How does an antibody grip a surface that is part strand and part loop? This site, on a DUF3866 family protein from Promicromonosporaceae, mixes greasy and polar side chains along its strands, then trails into a glycine-rich tail. A binder has to cover the nonpolar patches while finding hydrogen-bond partners for the polar groups it buries.

Target sequence: MITWRTATVVSHAKAWTGAQELNVKLHTPLPGRPDDPHATVRALAYTQLVGTPHPGDHVLLNVSALARGLGTGGYALVVGLGQDSVAGP

Starting antibody variable domains: VH: QVQLKQSGPGLVQPGGSLSITCTVSGFSLRNSNIHWVRQSPGKGLEWLGVILRGGGKVYNTPFTSRLSINKDNSKSQVFFKMNSLQSNDTAIYYCARPGRGSAFAFAYWGQGTLVTVSA VL: DIQMTQSPVILSVSPGERVSFSCRASQSVGDLLHWYQQRTNGSPRLLIKYASTLESGIPSRFSGSGSGTDFTLSINSVESEDIADYYCQQTVAIPFTFGAGTKLELK

Structure prediction before any mutation:
């Protein structure tokens, strides 16, 4: 089962060609972590797929790997933005 | 100007399928997420799912087995298909887009497509 | 799923009166609560996003307040064009959910 969360982008972190690492603030706790309702977690955006999130943007995350506690480098995966904050109507 | 225009109303027999095309203009479908919401007398407004700009899909759990959302970026069209309709699927179906800078507050809506499932 | 409960079901007012709509969430939604207006035969129209932020083009007589679980939409002087159904929506968690609505009608 895929675990979804919404979050707000706090800041950019490292970037690579086609990828942007982010710090994001979850709107709802990860499963099993109700005592940390506004956790900041690392997220990864593949920018050709989802665009480049900016600080303050509201994003949809796949947090399945993060929720299971797999690996020390687990990321939430950005799967969608609302509408890009810097382009057109 | 942003517009979402939906294909016209449908009459579906029980067990049949529903297909709605949402044609968008005034913005890039390639760079947008398009959501689907229906409105029925029994359940009011229900979020059905989203097709994300990169082509990923997220469906509301009760609909995962019978809902399919696809798109063609070059035609600026989103295709909504739902199978195995029953009478309680009678509703107005909407496509919707979030506003700029907001994640999931829907600033733009199609005109709606009335779908009636007749006995 | 997060349930959104709106009250009352119907509000009857005279033009110029102040009116308030209530929306309660079954668990905290922070400020990720949005309000929509729907006129007869119309599509929903976004009024307020993030509990209190007025959407562009919406008259200033509309306002929103609240956070967490209890939210209020207010119209400080009702006009005849405000006759509609009003819905709240949370977007903190999938599935995004709506209240059942409050109908505003004239006396």
């Amino acid at each position: 089962m895929i675990t979804w969360r919404t979050a707000t982008v706090v800041s950019h972190a490292k970037a690579w060609t086609g990828a942007q690492e982010l710090n994001v603030k979850l709107h709802t706790p990860l499963p099993g972590r109700p005592d940390d309702p506004h956790a900041t977690v690392r997220a990864l955006a593949y920018t050709q797929l989802v665009g480049t999130p900016h600080p303050g943007d509201h994003v949809l995350l796949n947090v399945s790997a993060l929720a299971r506690g797999l690996g020390t480098g687990g990321y939430a995966l950005v799967v969608g933005l609302g509408q890009d904050s810097v382009a057109g109507p | 100007q942003v517009q979402l225009k939906q294909s016209g109303p449908g009459l579906v027999q029980p067990g049949g399928s529903l297909s709605i095309t949402c044609t968008v203009s005034g913005f890039s479908l390639r760079n947008s997420n398009i959501h689907w919401v229906r409105q029925s007398p029994g359940k009011g407004l229900e979020w059905l799912g989203v097709i994300l700009r990169g082509g990923g899909k997220v469906y509301n759990t009760p609909f995962t087995s019978r809902l399919s959302i696809n798109k063609d970026n070059s035609k600026s069209q989103v295709f909504f298909k739902m199978n195995s309709l029953q009478s309680n699927d009678t509703a107005i179906y909407y496509c919707a887009r979030p506003g700029r800078g907001s994640a999931f507050a829907f600033a733009y809506w199609g005109q709606g497509t009335l779908v009636t499932v007749s006995a | 799923d997060i349930q959104m409960t709106q009250s009352p079901v119907i509000l009857s007012v005279s033009p110029g009166e102040r009116v308030s709509f209530s929306c309660r969430a079954s668990q905290s939604v922070g400020d990720l609560l949005h309000w929509y207006q729907q006129r007869t035969n119309g599509s929903p129209r976004l009024l307020i996003k993030y509990a209190s932020t007025l959407e562009s083009g919406i008259p200033s007589r509309f306002s929103g307040s609240g956070s967490g679980t209890d939210f209020t939409l207010s119209i400080n002087s009702v006009e005849s064009e405000d006759i509609a159904d009003y819905y709240c929506q949370q977007t903190v968690a999938i599935p995004f959910t709506f209240g059942a609505g409050t109908k505003l009608e004239l006396k």

Every structure and binding outcome here comes from computation, not experiment. Numbering runs sequentially along each chain rather than following an antibody scheme. Each mutant is built on, and compared with, the best design so far, called the working design.

What do heavy-chain Asn31Ser and Ser102Thr do alongside light-chain Thr91Val?

Prediction: The mutant scores below the starting design. The original residues only graze the target, the heavy-chain pair near Gln83 and light-chain Thr91 near Thr6. The mutant cannot be placed reliably, and such faint contacts do not explain the loss.

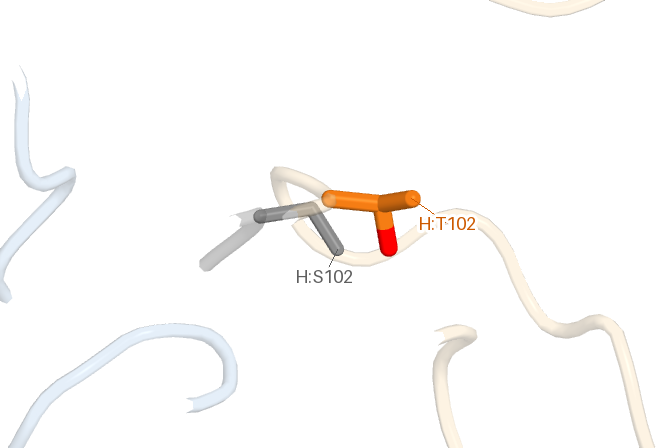
Heavy-chain Ser102Thr, with old side chains gray, new ones orange and target residues blue throughout the close-ups, though none of the target is near enough to appear here. Here and below, any dashes link polar atoms that lie close in one sampled model; a bond that most other predictions lack is treated as absent in the text.

How about heavy-chain Asn31Arg, Arg97Ser and Phe104Ile?

Prediction: These are expected to hurt badly. Heavy-chain Arg97 hydrogen-bonds to target Gln83 and the Pro89 backbone, while Phe104 lies against target Thr6, His58, Val59 and Leu60. No dependable pose emerges, but serine probably lacks arginine's reach, and isoleucine the ring's broad face.

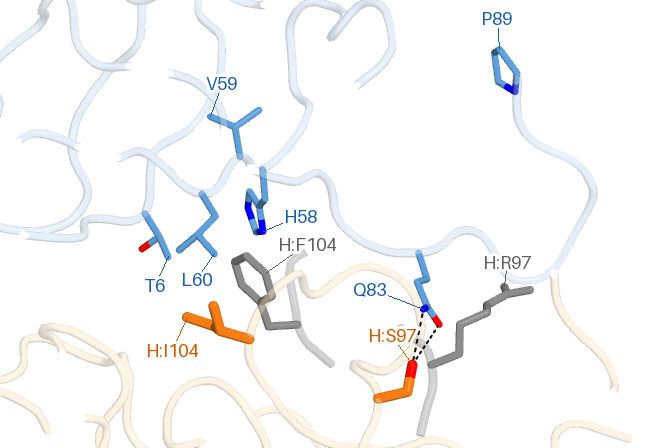
Heavy-chain Phe104Ile and Arg97Ser, with target Thr6, His58, Val59, Leu60, Gln83 and Pro89.

What follows from heavy-chain Asn33Asp, Leu52Trp and Arg100Ser?

Prediction: Binding is predicted to be severely impaired, and the pose is uncertain. Heavy-chain Arg100 runs along the target's tail, bonding to the backbone of Asp84, Ala87, Gly88 and Pro89, a span serine could hardly cover. Heavy-chain Asn33's bond to the target Leu81 backbone and Leu52's contact with target Val79 are also at stake.

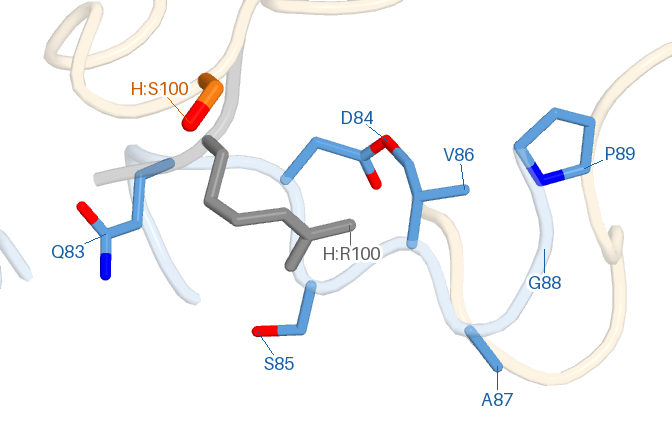
Heavy-chain Arg100Ser beside the target stretch from Gln83 to Pro89.

Where do heavy-chain Leu52Phe and Ala103Tyr lead, together with light-chain Val92Thr?

Prediction: The mutant scores above the starting design and becomes the working design. Heavy-chain Phe52 extends leucine's contact with target Val79 to Leu60, Gly80 and Leu81, a nonpolar patch suited to a flat ring. Heavy-chain Ala103 reached only target His58; tyrosine also covers Asp57 and Gly82 through Asp84, hydrogen-bonding to Asp57 and pairing backbones with Gln83.

Light-chain Thr92 keeps valine's shape and its contacts with target Thr6 and His27, while adding a hydrogen bond to Thr28. Heavy-chain Arg53 lets go of target Val50. All three substitutions carry forward, and none can be credited alone.

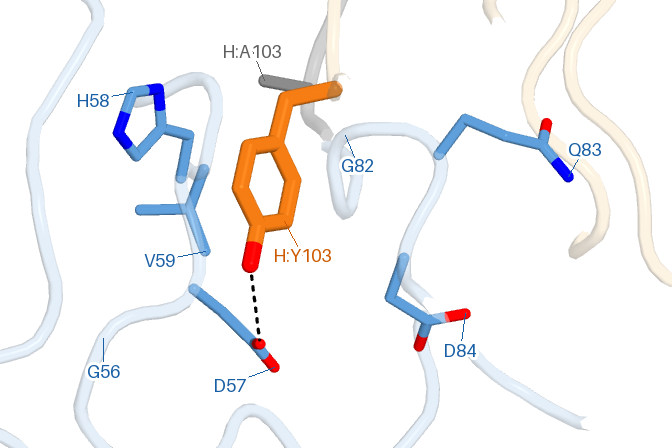
Heavy-chain Ala103Tyr among target Gly56 to Val59 and Gly82 to Asp84.

What if heavy-chain Tyr103Lys is paired with Phe104Pro?

Prediction: The pair is predicted to be strongly deleterious. Two neighboring rings vanish from the target surface around His58 and Gly82, and no trustworthy pose remains. Lysine may be a poor stand-in for a flat surface, and proline may distort the loop.

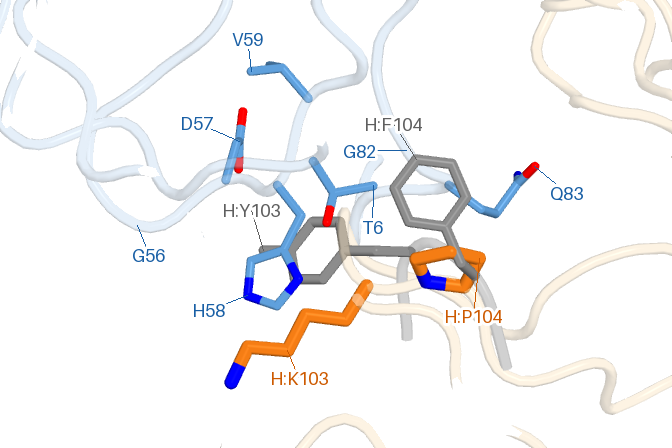
Heavy-chain Tyr103Lys and Phe104Pro overlaid on the earlier pose, near target Thr6, Asp57, His58, Gly82 and Gln83.

How does the site take heavy-chain Gly101Thr and Phe104Leu with light-chain Phe96Ile?

Prediction: This mutant scores far below the working design, with its placement unresolved. Both phenylalanines rest on target Thr6, which aliphatic replacements may cover less well. Heavy-chain Gly101 pairs its backbone with target Gln83 and Asp84, a close approach that a branched side chain could obstruct.

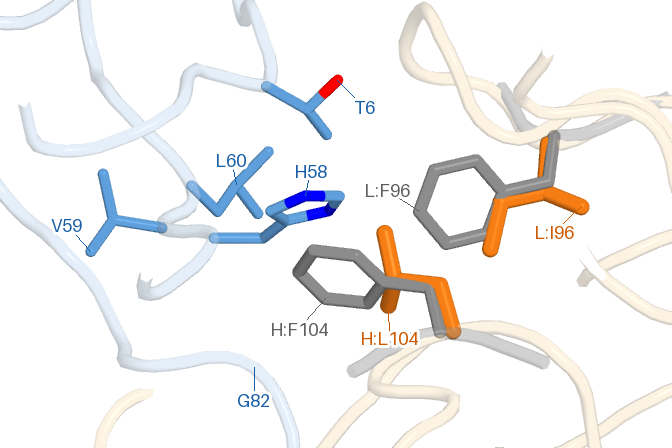
Heavy-chain Phe104Leu and light-chain Phe96Ile overlaid on the earlier pose, with target Thr6, His58, Val59, Leu60 and Gly82.

What comes of heavy-chain Gly54Phe plus light-chain Phe96Gln?

Prediction: The combination is expected to hurt considerably. Where glycine merely brushed target Leu49, the new heavy-chain ring settles against Val50 and Gly51. But light-chain Gln96 loses phenylalanine's hold on target Thr6, and heavy-chain Gly101 loses its bond to target Asp84. Extra contact at the rim seemingly cannot repay losses nearer the center.

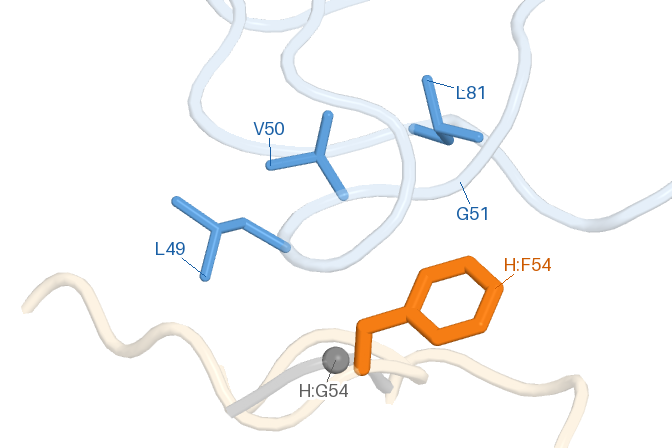
Heavy-chain Gly54Phe with target Leu49, Val50, Gly51 and Leu81.

And heavy-chain Gly99Asn with light-chain Thr92His?

Prediction: These substitutions are predicted to impair binding. Heavy-chain Asn99, like glycine, scarcely reaches target Gln83. Light-chain His92 keeps the bond to target Thr6 but trades the one to Thr28 for one to the His27 backbone. Elsewhere, a salt bridge between heavy-chain Arg53 and target Asp84 disappears, which may contribute.

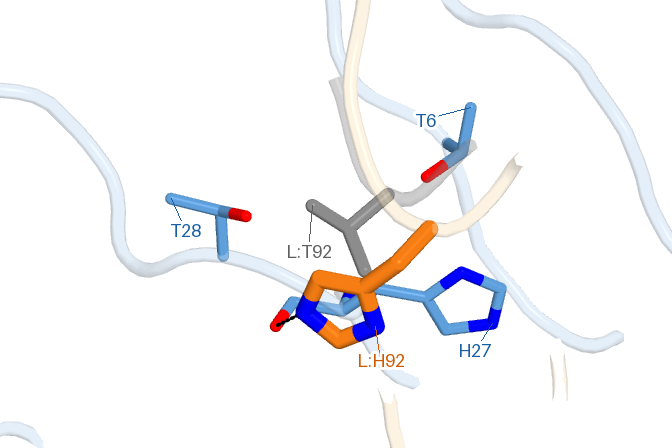
Light-chain Thr92His with target Thr6, His27 and Thr28.

What is the effect of heavy-chain Asn33Tyr, Arg100Asn and Tyr103Gln?

Prediction: A large drop in binding is expected, and no clear pose is found. The original residues all hydrogen-bond to target backbone, at Leu81, Gly88 and Gln83 respectively. The new amides remain polar but probably offer neither arginine's length nor tyrosine's surface, while a ring at heavy-chain 33 may be too bulky.

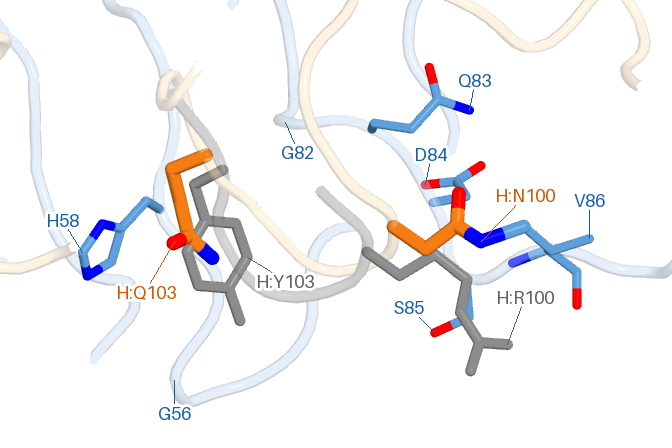
Heavy-chain Tyr103Gln and Arg100Asn, with target Gly56, His58 and Gly82 to Val86.

How do heavy-chain Arg100Leu and Ser102Thr fare with light-chain Ile94Arg?

Prediction: They score well below the working design, without a convincing pose. Leucine's side chain cannot replace heavy-chain Arg100's bond to target Gly88, and threonine might disturb Ser102's backbone pairing with target Gln83. Light-chain Ile94 sits on target Trp4 and Leu60, a greasy spot likely to disfavor a charge.

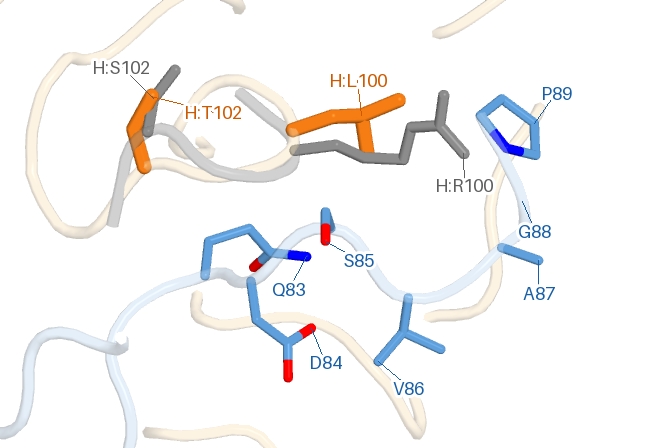
Heavy-chain Arg100Leu and Ser102Thr overlaid on the earlier pose, along target Gln83 to Pro89.

What happens with heavy-chain Pro98Thr and light-chain Phe96Tyr?

Prediction: This pair is predicted to be highly deleterious, leaving the docking in doubt. Heavy-chain Pro98 leans on target Gln83 and may brace its own loop. Light-chain Phe96 meets target Thr6, where there may be no room or partner for an added hydroxyl.

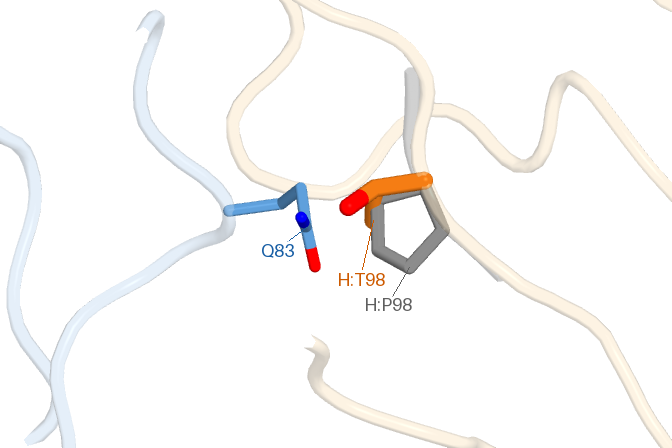
Heavy-chain Pro98Thr overlaid on the earlier pose, next to target Gln83.

What about heavy-chain Ser102Asp with light-chain Ser28Arg and Leu32Asp?

Prediction: The mutant scores much lower than the working design and has no reliable pose. Light-chain Ser28 hardly meets target Thr28, but light-chain Leu32 rests on target His27, and heavy-chain Ser102 bonds to the target Gln83 backbone. Aspartates at those two spots could be costly to strip of water, and one lies near target Asp84.

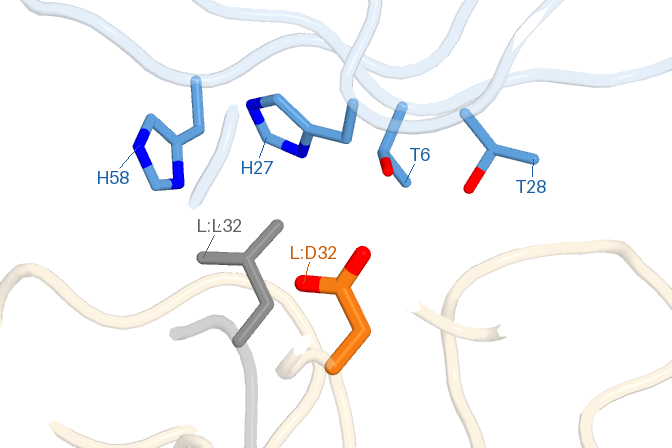
Light-chain Leu32Asp with target Thr6, His27, Thr28 and His58.

How do heavy-chain Ser32Arg, Arg97Lys and Tyr103Trp play out?

Prediction: The set is expected to hurt. Heavy-chain Arg32 goes well beyond serine's glancing contact, forming a salt bridge with target Asp84 and bonding to the tail's backbone. However, heavy-chain Lys97 loses the bond to target Pro89, and Trp103 shifts toward target Thr6 and Val59, giving up tyrosine's bonds to Asp57 and Gln83. Those losses apparently outweigh the gains.

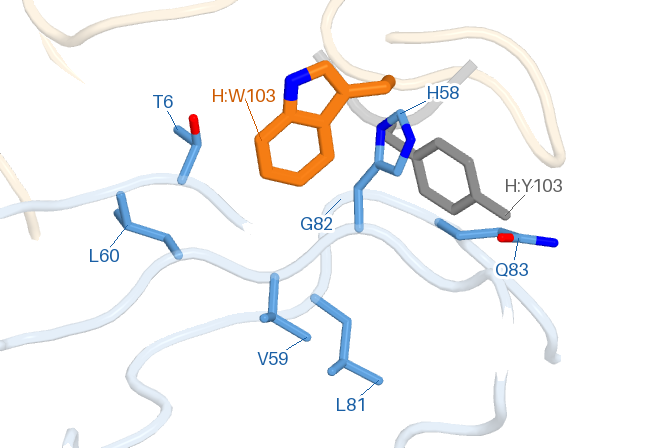
Heavy-chain Tyr103Trp with target Thr6, His58 to Leu60 and Leu81 to Gln83.

What do heavy-chain Gly101Ser, Tyr103Phe and Phe104Val bring?

Prediction: Binding is predicted to be greatly impaired. Heavy-chain Ser101 loses glycine's backbone bonds to target Gln83 and Asp84. Phe103 slides onto target Thr6, Val59 and Leu60, abandoning Asp57, while its neighbor Val104 makes no lasting contact. One ring appears to be left doing the work of two.

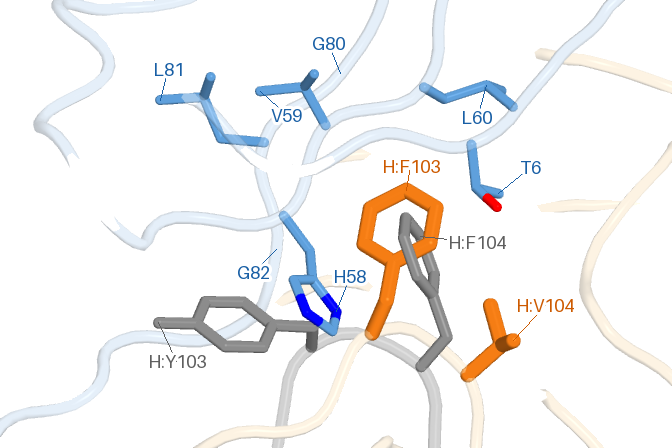
Heavy-chain Tyr103Phe and Phe104Val, with target Thr6, His58 to Leu60 and Gly80 to Gly82.

What does heavy-chain Phe52Trp do in combination with Tyr103Phe?

Prediction: This mutant falls far below the working design, and its pose is undetermined. Tryptophan may overfill the target patch around Leu60 and Leu81, while phenylalanine lacks the hydroxyl available to bond with target Asp57. Either change could be responsible.

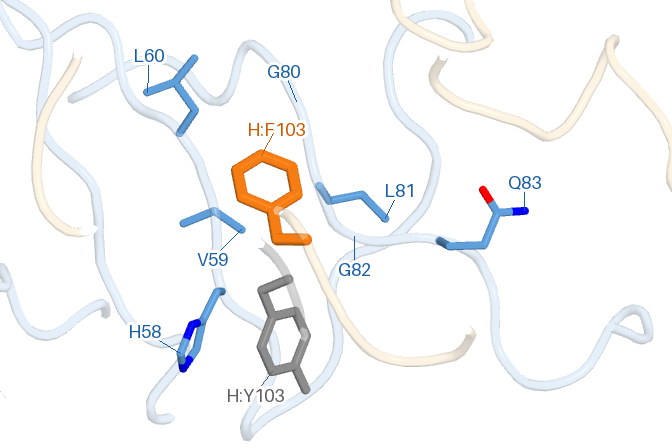
Heavy-chain Tyr103Phe near target His58 to Leu60 and Gly80 to Gln83.

How do light-chain Leu32Tyr and Ala93Gln compare?

Prediction: The pair is predicted to be beneficial, and both substitutions join the working design. Light-chain Tyr32 keeps leucine's contact with target His27, adds a hydrogen bond to it and reaches His58. Light-chain Ala93 only skimmed the target, whereas glutamine lies along Arg5 and hydrogen-bonds to it. Both seem suited to this polar edge, though their contributions are not separated. Heavy-chain Phe104 also regains target His58 and Leu60, while Phe52 loses target Val79.

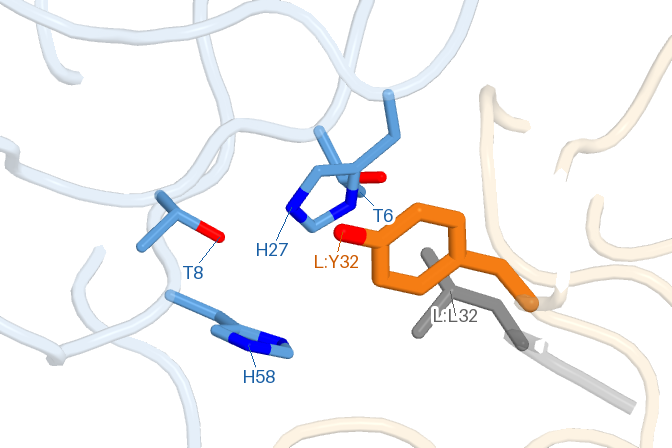
Light-chain Leu32Tyr with target Thr6, Thr8, His27 and His58.

What results from heavy-chain Arg97Gln and light-chain Thr92Leu?

Prediction: These are expected to hurt substantially. Heavy-chain Gln97 loses arginine's bond to target Pro89, and light-chain Leu92 gives up target Thr28 and a backbone pairing with Thr6. Heavy-chain Phe104 also slips off target Thr6 and His58, suggesting that the disturbance spreads.

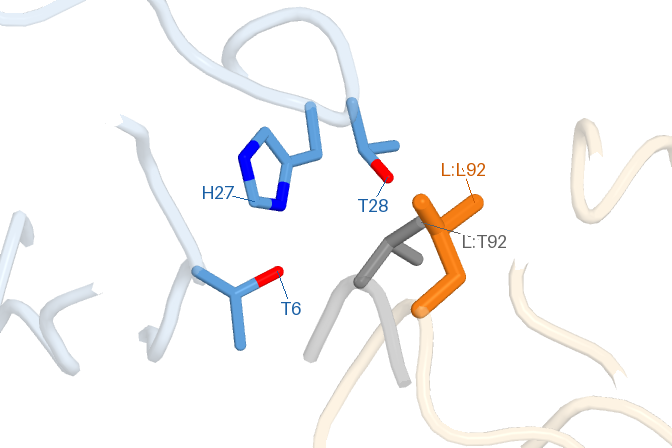
Light-chain Thr92Leu with target Thr6, His27 and Thr28.

The best design overall carries heavy-chain Leu52Phe and Ala103Tyr with light-chain Leu32Tyr, Val92Thr and Ala93Gln. It scores far above the start in predicted binding, with a confidently modelled interface.

Final sequences: VH: QVQLKQSGPGLVQPGGSLSITCTVSGFSLRNSNIHWVRQSPGKGLEWLGVIFRGGGKVYNTPFTSRLSINKDNSKSQVFFKMNSLQSNDTAIYYCARPGRGSYFAFAYWGQGTLVTVSA VL: DIQMTQSPVILSVSPGERVSFSCRASQSVGDYLHWYQQRTNGSPRLLIKYASTLESGIPSRFSGSGSGTDFTLSINSVESEDIADYYCQQTTQIPFTFGAGTKLELK

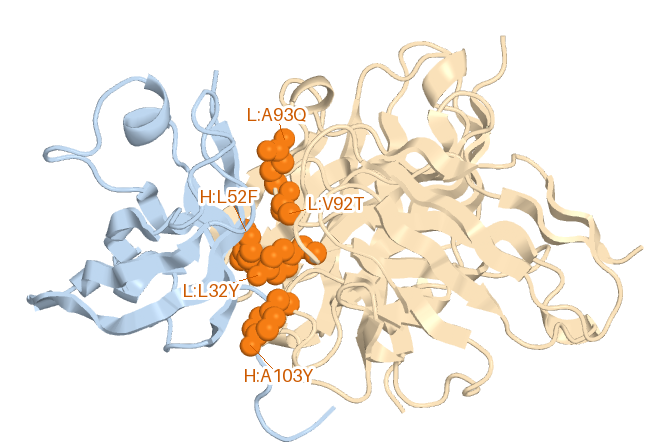
The final complex, with the target pale blue, the binder pale orange and the side chains changed from the start shown as orange spheres.

For this target, the predictions favor an aromatic center. Heavy-chain Phe52 and Phe104 and light-chain Phe96 cover the target surface around Thr6, Leu60 and Leu81, while heavy-chain Val58 and light-chain Ile94 supply nonpolar cover for target Trp4. Heavy-chain 103 favors tyrosine, which spans target His58 and Gln83 and, in the final model, bonds to the Gly56 backbone.

The edges favor hydrogen-bonding side chains: light-chain Tyr32, Thr92 and Gln93 around target His27, Thr28 and Arg5, and heavy-chain Asn33 against the target Leu81 backbone. Heavy-chain arginines hold the target's tail, with Arg97 and Arg100 on its backbone and Arg53 paired with Asp84.

The predictions argue against replacing Arg97, Arg100 or the central rings, altering heavy-chain Pro98 through Ser102, or putting charge on the greasy patches. Because every mutant combines substitutions, these preferences are inferences from the pattern rather than verdicts on single residues.